What a nanobody needs at the helical face of a prophage protein

A phenylalanine sits among acidic and basic side chains on the helical surface of the target, a prophage protein from Enterobacterales. The binder is a nanobody, numbered sequentially like the target and not by an antibody scheme. All structures and binding effects here are predicted by computation, and none is measured.

Target: MDKLTPCEVADVLFNLSRMLEVAQMLICDPEGEDIGYELLGFAQQRAAKAANNIEGVNYARTAA

Starting nanobody: QVQLVESGGGSVQAGGSLRLSCAASGTGFRILISGWFRQAPGKEREGVAALSGRRGSIYYADSVKGRFTVSLDNAKNTVYLQMNSLKPEDTALYYCAAAPIDEDTPDPADAFFYWGQGTQVTVSA

The predicted pose of the binder on its target:
Amino acid sequence: MDKLTPCEVADVLFNLSRMLEVAQMLICDPEGEDIGYELLGFAQQRAAKAANNIEGVNYARTAA
Amino acid sequence: QVQLVESGGGSVQAGGSLRLSCAASGTGFRILISGWFRQAPGKEREGVAALSGRRGSIYYADSVKGRFTVSLDNAKNTVYLQMNSLKPEDTALYYCAAAPIDEDTPDPADAFFYWGQGTQVTVSA
């Protein structure tokens, strides 16, 4: 039972939204850019991880 | 199950100092990127300080440079904000935020960006 539930998907998306707001705030200030881009890269990796988990519970994949 | 626990807020007179702490409660994670943010009533939230544990980069807002110092104690997994020469304008609810090392959140359902509940700092003239 490794699939993300609808509530878990929503939690991941909310988590990403909050993280991206912070990254944007930091990137807009030249002194914060390095940290902001690091955080943005982390957010991109977590989005990919979530997408791969949703695909892992695809019924057609399980049946094949 | 994991939350950031802020402490050290309170009331001080102008010119005073406070040290805020932000530690993970329960099963811990190792902090990679962390920061402090604040929101005064009727104002938008603003960044105060941030640091990356991996790169050692540090950010301070212009309004706090020279007065505030952010630090991370990796052994204690705790972020500190030392606030010196406090001004009434620093009065706000202060939040800690942190992102963990990715290896500590292997489950896609695990939270990967945490906020504290906020701790009030009040500076009187």
């Amino acid at each position: 039972m490794d699939k993300l539930t609808p509530c878990e998907v929503a939690d991941v998306l909310f988590n990403l939204s909050r993280m991206l707001e912070v990254a944007q705030m930091l990137i807009c200030d030249p002194e914060g850019e390095d940290i902001g881009y690091e955080l943005l890269g982390f957010a991109q990796q977590r989005a990919a991880k979530a997408a791969n988990n949703i695909e892992g519970v695809n019924y057609a994949r399980t049946a094949a | 199950q994991v939350q950031l626990v802020e402490s050290g807020g309170g009331s001080v007179q102008a010119g005073g100092s406070l040290r805020l702490s932000c530690a993970a409660s329960g099963t811990g994670f190792r902090i990679l990127i962390s920061g402090w943010f604040r929101q005064a009533p009727g104002k938008e939230r603003e960044g105060v300080a941030a640091l990356s544990g991996r790169r050692g980069s540090i950010y301070y807002a212009d309004s706090v440079k020279g007065r505030f110092t952010v630090s991370l104690d990796n052994a204690k997994n705790t972020v500190y904000l030392q606030m010196n020469s406090l001004k009434p304008e620093d009065t706000a609810l202060y939040y800690c935020a942190a992102a963990p090392i990715d290896e500590d959140t292997p489950d896609p359902a695990d939270a990967f960006f945490y906020w504290g509940q906020g701790t009030q700092v009040t500076v009187s003239a």

Each round makes swaps in the template, the best design so far, beginning with this nanobody. Swapped residues are always the binder's.

Round 1. In CDR2, A50 touches target I35, S52 hydrogen-bonds to target E38, and Y59 lies across target L26, D29, E31 and G32. In CDR3, F112 nestles among target V12, N15, L16, M19, F42 and R46. Are A50G, S52K, Y59L and F112Y together predicted to enhance affinity, leave it alone or harm it? They harm it greatly. No dependable binding arrangement emerges, so the blame cannot be divided.

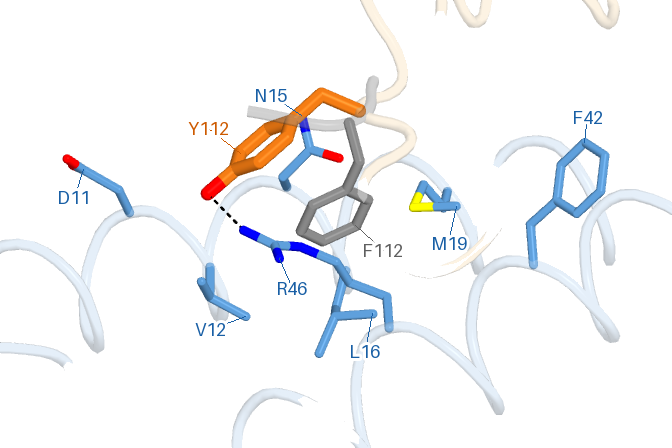
F112Y is shown near target N15, M19, F42 and R46, with the old side chain gray, the new one orange and the target blue. In every panel, a dashed line is a polar contact in that particular model; the text goes by what most predictions agree on, which may be fewer bonds.

Round 2. S57 in CDR2 hydrogen-bonds to target D34 and touches I35, while Y59 hydrogen-bonds to target D29. How does the S57R, Y59N variant bind compared with the template? Far more weakly, by prediction, and its placement is uncertain. Arginine suits an acidic neighborhood in charge, but it may be too long here, and asparagine lacks tyrosine's broad ring.

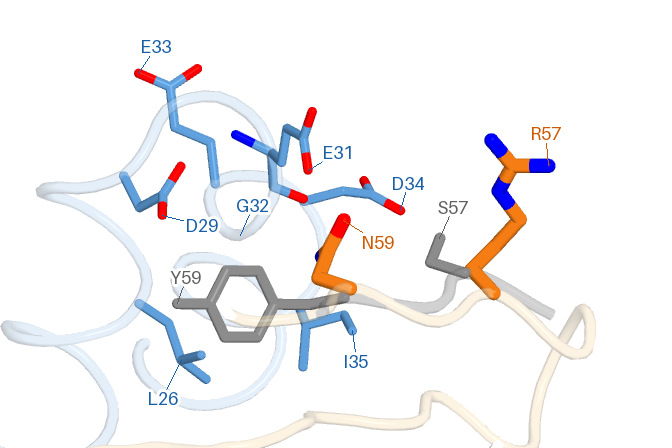
Y59N and S57R are laid onto the earlier pose, by target L26, D29, D34 and I35.

Round 3. S57 adjoins target D34, and D102 in CDR3 touches target F42 and forms a salt bridge with K49. Would S57E with D102T be an upgrade? No, a predicted downgrade. E57 brings negative charge against target D34, the binder's R55 loses its salt bridge to that aspartate, and T102 holds no lasting contact. Repulsion and lost charge pairs plausibly outweigh a new bridge from binder D107 to target K49.

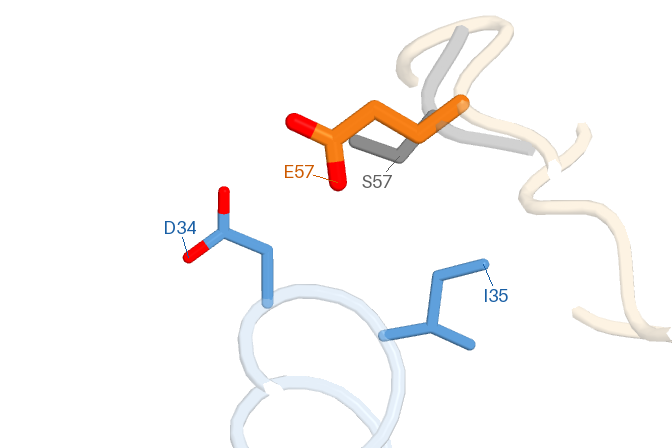
S57E is shown beside target D34 and I35.

Round 4. R55 in CDR2 pairs with target D34 and E38. In CDR3, P108 rests against target L4, K49 and N53, F112 reaches target M19 and F42, and F113 covers target R18, M19, V22 and L39. Do R55H, P108H, F112H and F113V help, hurt or do nothing? The computed effect is very harmful, with no reliable complex. Giving up a positive charge and much hydrophobic surface at once is a likely cause.

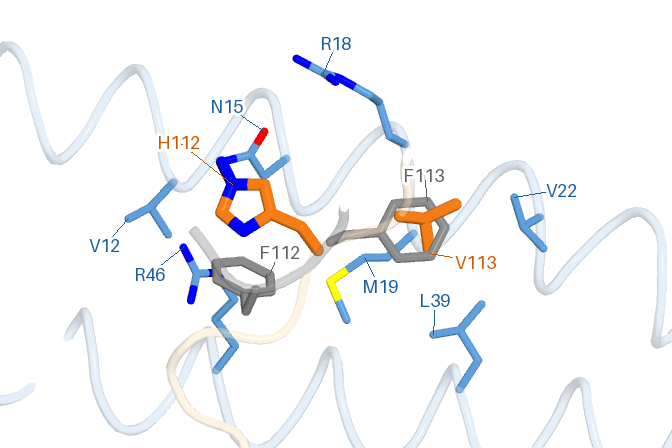
F112H and F113V are shown near target N15, M19, V22 and L39.

Round 5. S57 hydrogen-bonds to target D34, and T105 in CDR3 to target R46 and, through backbone, K49. How does binding compare after S57Q and T105W? It is modelled as weaker. Q57 keeps the D34 bond, but binder R55 again loses its bridge there, suggesting that longer side chains at 57 crowd it. W105 leans on target Q45 and K49 without threonine's hydrogen bonds.

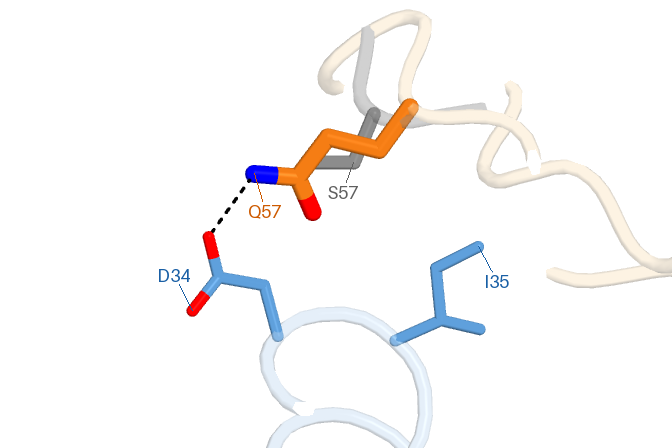
S57Q is shown beside target D34 and I35.

Round 6. P108 makes a backbone hydrogen bond to target R46, and F112 occupies the largely hydrophobic patch around target L16 and M19. Suppose P108E and F112Y go in: is that an upgrade? No, a steep predicted downgrade, and the docking becomes unreliable. Burying a hydroxyl could be costly, as could loosening the loop by removing proline.

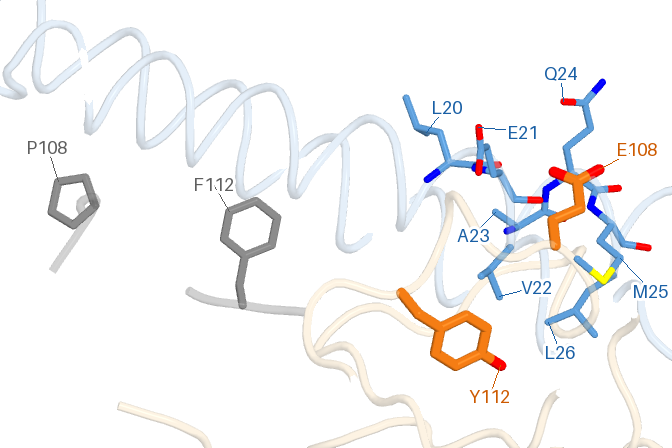
F112Y and P108E are laid onto the earlier pose, with target L20 through L26 drawn.

Round 7. I58 in CDR2 only grazes target E31 and I35, whereas F113 spans target R18, M19, V22 and L39. Are I58V and F113I enhancing, neutral or detrimental? Detrimental, the prediction says. V58 stays peripheral. I113 retains target R18 and M19 but loses V22, L39 and a backbone bond to N15, so isoleucine is probably too small to cover this patch.

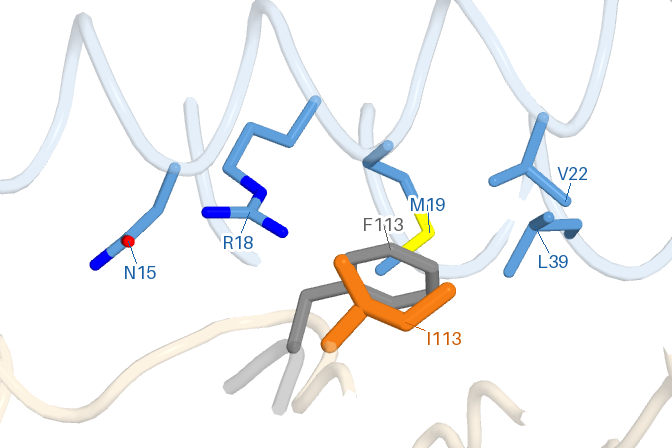
F113I is shown with target N15, R18, M19, V22 and L39.

Round 8. S52 hydrogen-bonds to target E38, and I58 sits at the interface's edge. How tightly does the S52I, I58V variant bind? Less tightly than the template is expected to, with no trustworthy placement. Isoleucine cannot replace serine's hydrogen bond, which may matter, although I58V is present in this loss as in the previous one.

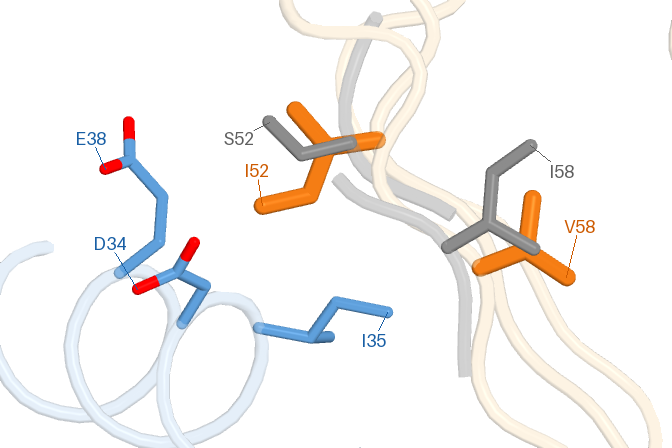
S52I and I58V are shown near target D34, I35 and E38.

Round 9. Y59 covers target L26 and the acidic D29 and E31, while A111 in CDR3 just brushes target N15. Would Y59D with A111K improve things? No, predicted binding declines, and the complex is poorly defined. An aspartate facing those target carboxylates would likely be repelled, though the lysine may also contribute.

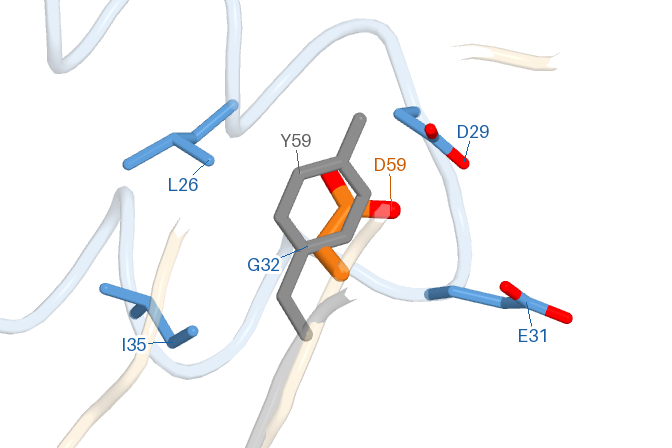
Y59D is shown near target L26, D29, E31 and G32.

Round 10. T105 hydrogen-bonds to target R46, and neighboring P106 scarcely meets target K49. Do T105V and P106G raise affinity, lower it or neither? Neither: predicted binding is about the same. V105 rests against R46 and G106 only skims it. Binder D110 loses a backbone bond to that arginine while binder D102 gains a salt bridge, perhaps an even trade. The template stays.

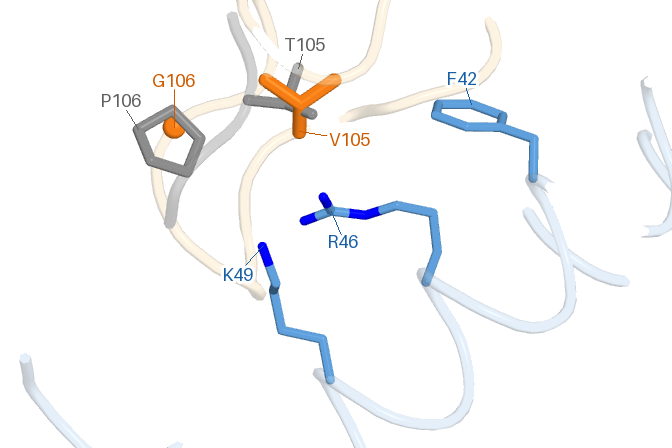
T105V and P106G are shown near target F42, R46 and K49.

Round 11. A109 touches target E8, A111 brushes target N15, and F112 and F113 cover the hydrophobic surface around target M19. How does a variant with A109D, A111V, F112V and F113W compare? It is predicted to bind more tightly and becomes the template. D109 hydrogen-bonds to target Q45, V111 meets F42, V112 touches R46, and W113 covers M19, V22 and L39 while keeping the backbone bond to N15. Binder D107 and D110 gain salt bridges to target K49 and R46. CDR3 seems to resettle as a unit, so no single swap earns the credit, but F112 proves replaceable in this company.

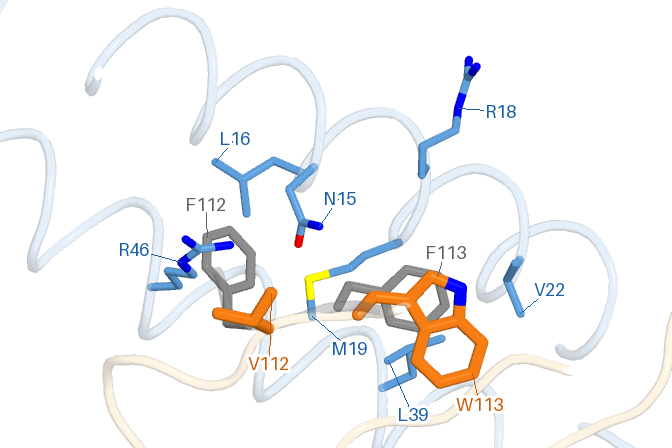
F113W and F112V are shown with target N15, M19, V22, L39 and R46.

Round 12. L51 in CDR2 grazes target I35, R55 and S57 engage target D34, R55 also binds E38, and V112 touches target R46. Would L51W, R55K, S57G and V112K be an upgrade? No, a large computed downgrade, without a credible docked structure. Glycine removes a hydrogen-bonding hydroxyl, lysine may bridge two acids less well than arginine, and K112 could repel R46.

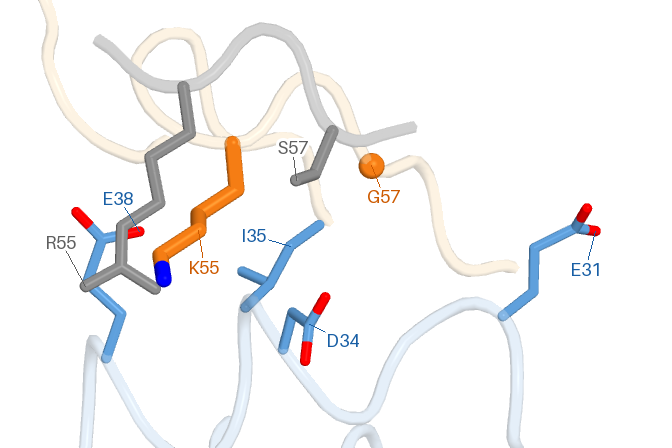
R55K and S57G are shown near target D34, I35 and E38.

Round 13. I58 lightly touches target E31 and I35, and D110 pairs with target R46. Are I58T and D110E helpful, neutral or harmful? Harmful, as modelled. T58 remains marginal, and E110 pairs with target K49 instead. Binder D109 also bridges to K49 but loses target Q45, and V112 leaves R46. These mixed changes do not clearly explain the decline.

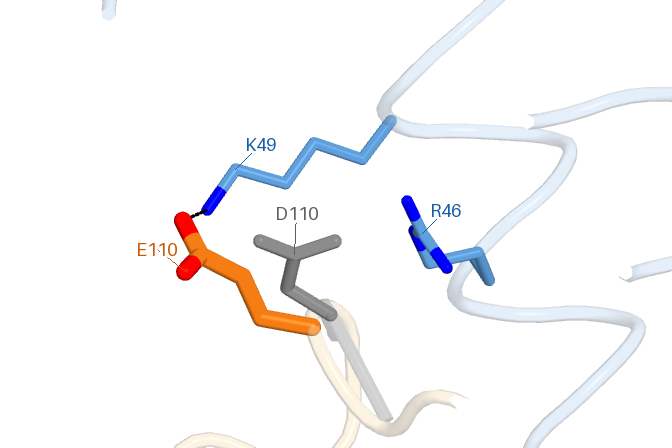
D110E is shown with target R46 and K49.

Round 14. I33 in CDR1 lies against target E38, L39 and F42, while P100 in CDR3 now has no lasting target contact. How does binding change with I33V and P100I? It is predicted to tighten, and both swaps carry forward. V33 meets target I35, E38 and L39, binder A99 regains target F42, and binder A50 slips off I35. I100 stays out of steady contact. A subtle change in fit or loop shape may be responsible.

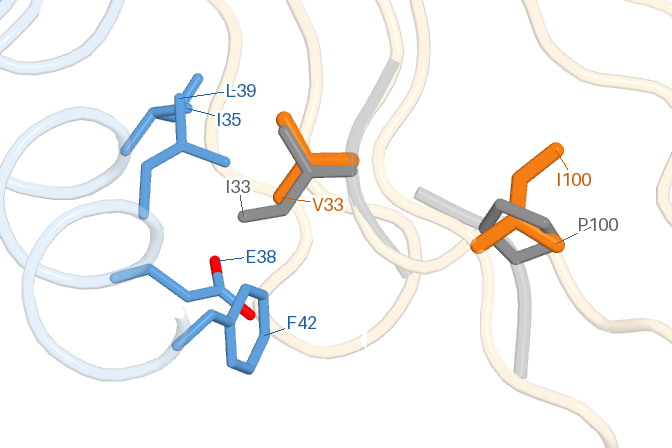
I33V and P100I are shown near target I35, E38, L39 and F42.

Round 15. V33 touches target I35, E38 and L39, L51 skims I35, S52 bonds to E38, and Y59 covers the target surface around L26. Would V33I, L51I, S52V and Y59Q be a step up? No, a long step down in the prediction, with the binding mode unresolved. As in earlier losses, the hydroxyl at 52 and the ring at 59 disappear, making them likely suspects.

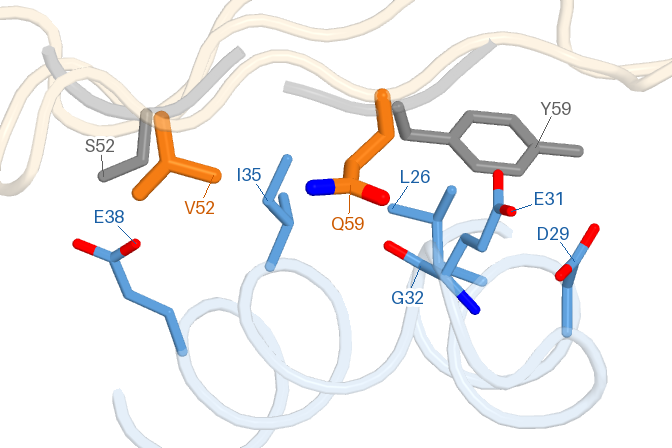
Y59Q and S52V are laid onto the earlier pose, near target L26, D29, E31 and E38.

Round 16. A50 now hardly reaches target I35, and D109 rests against target Q45 and K49. Are A50Y and D109E enhancing, neutral or detrimental? Enhancing, by computation, and this variant becomes the template. Y50 reaches target V22 and L26, while E109 only grazes K49. Binder Y59 gains target M25 but loses its D29 bond, framework W115 gains target F14, and framework F37 releases target V22 and M25. The new ring plausibly fills hydrophobic space, though it is not tested alone.

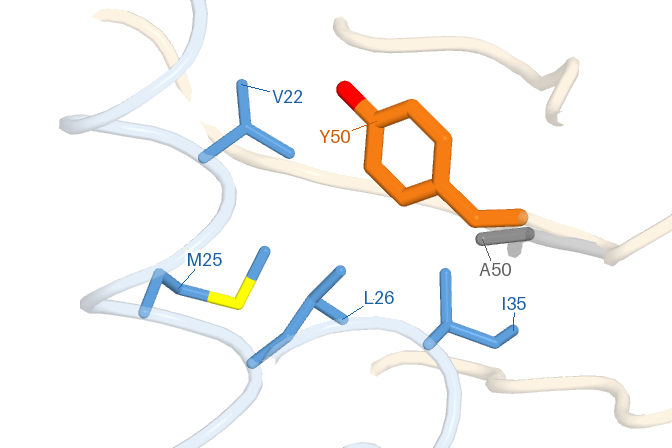
A50Y is shown with target V22, M25, L26 and I35.

Round 17. P108 no longer holds any steady contact, and E109 is at the fringe of target K49. How does the P108E, E109D variant compare? Its predicted binding is about equal, so the template stays. E108 finds no partner and D109 remains marginal, suggesting that this stretch now contributes little directly.

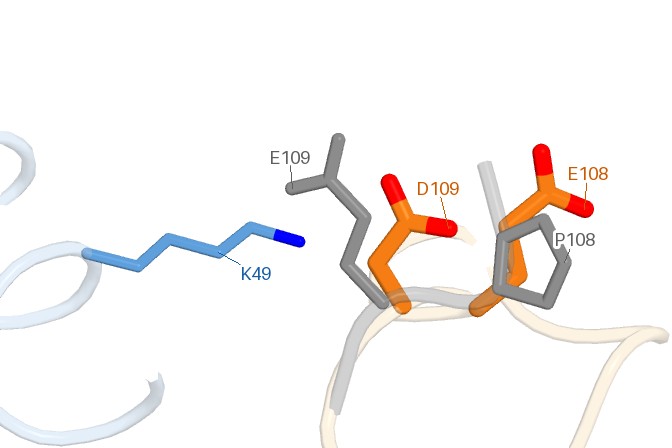
E109D and P108E are shown near target K49.

Round 18. Y59 spreads over target M25, L26, D29, E31 and G32, and V111 touches target F42. Would Y59W with V111Q be an upgrade? No, a major predicted downgrade. W59 keeps those neighbors and hydrogen-bonds to D29, and Q111 retains F42 and adds a backbone bond to target R46. However, binder R55 loses its salt bridge to target E38 and its bond to the backbone of D34. Weakening that anchor may outweigh the gains.

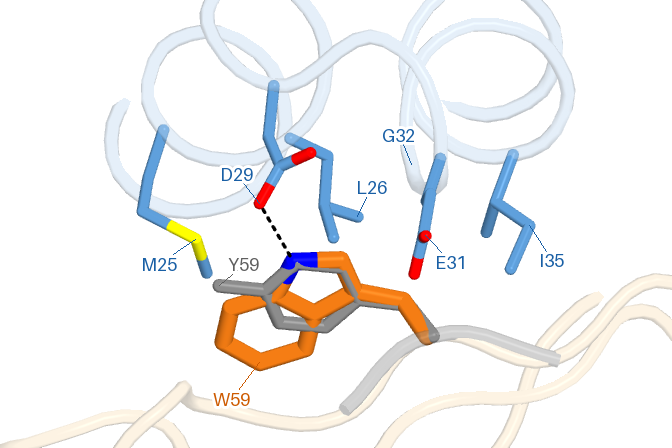
Y59W is shown with target M25, L26, D29, E31 and G32.

The best design comes from round 16 and carries I33V, A50Y, P100I, A109E, A111V, F112V and F113W. It is predicted to bind far better than the starting nanobody, with a confidently modelled interface.

Final nanobody: QVQLVESGGGSVQAGGSLRLSCAASGTGFRILVSGWFRQAPGKEREGVAYLSGRRGSIYYADSVKGRFTVSLDNAKNTVYLQMNSLKPEDTALYYCAAAIIDEDTPDPEDVVWYWGQGTQVTVSA

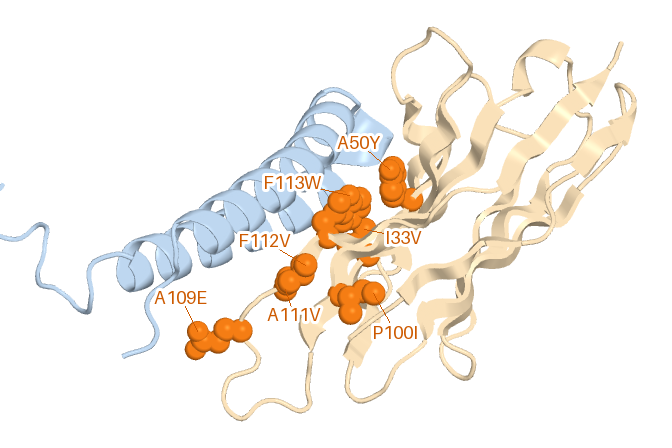
The final complex shows the target in pale blue, the binder in pale orange and side chains that differ from the start as orange spheres.

The predictions favor aromatic cover for the target's hydrophobic surface: binder W113 over target M19, V22 and L39, Y50 against V22 and L26, Y59 across M25 to G32, and W115 by F14 and R18. Smaller nonpolar side chains suit the neighboring helix, with binder V33 at target I35 and L39, and binder L32, A99 and V111 around target F42.

They also favor matched charges. Binder R54 and R55, supported by the small hydroxyl side chains S52 and S57, hold target D34 and E38. Binder K65 pairs with target E31, and binder D110 with target K49.

The predictions argue against acids facing the target's acidic patch, longer side chains at binder position 57, a small one at 113, and replacing S52, R55 or Y59. Every variant altering one of those last three is predicted to bind worse, though always alongside other swaps. Binder positions 105, 106, 108 and 109 appear more forgiving, depending on the rest of CDR3.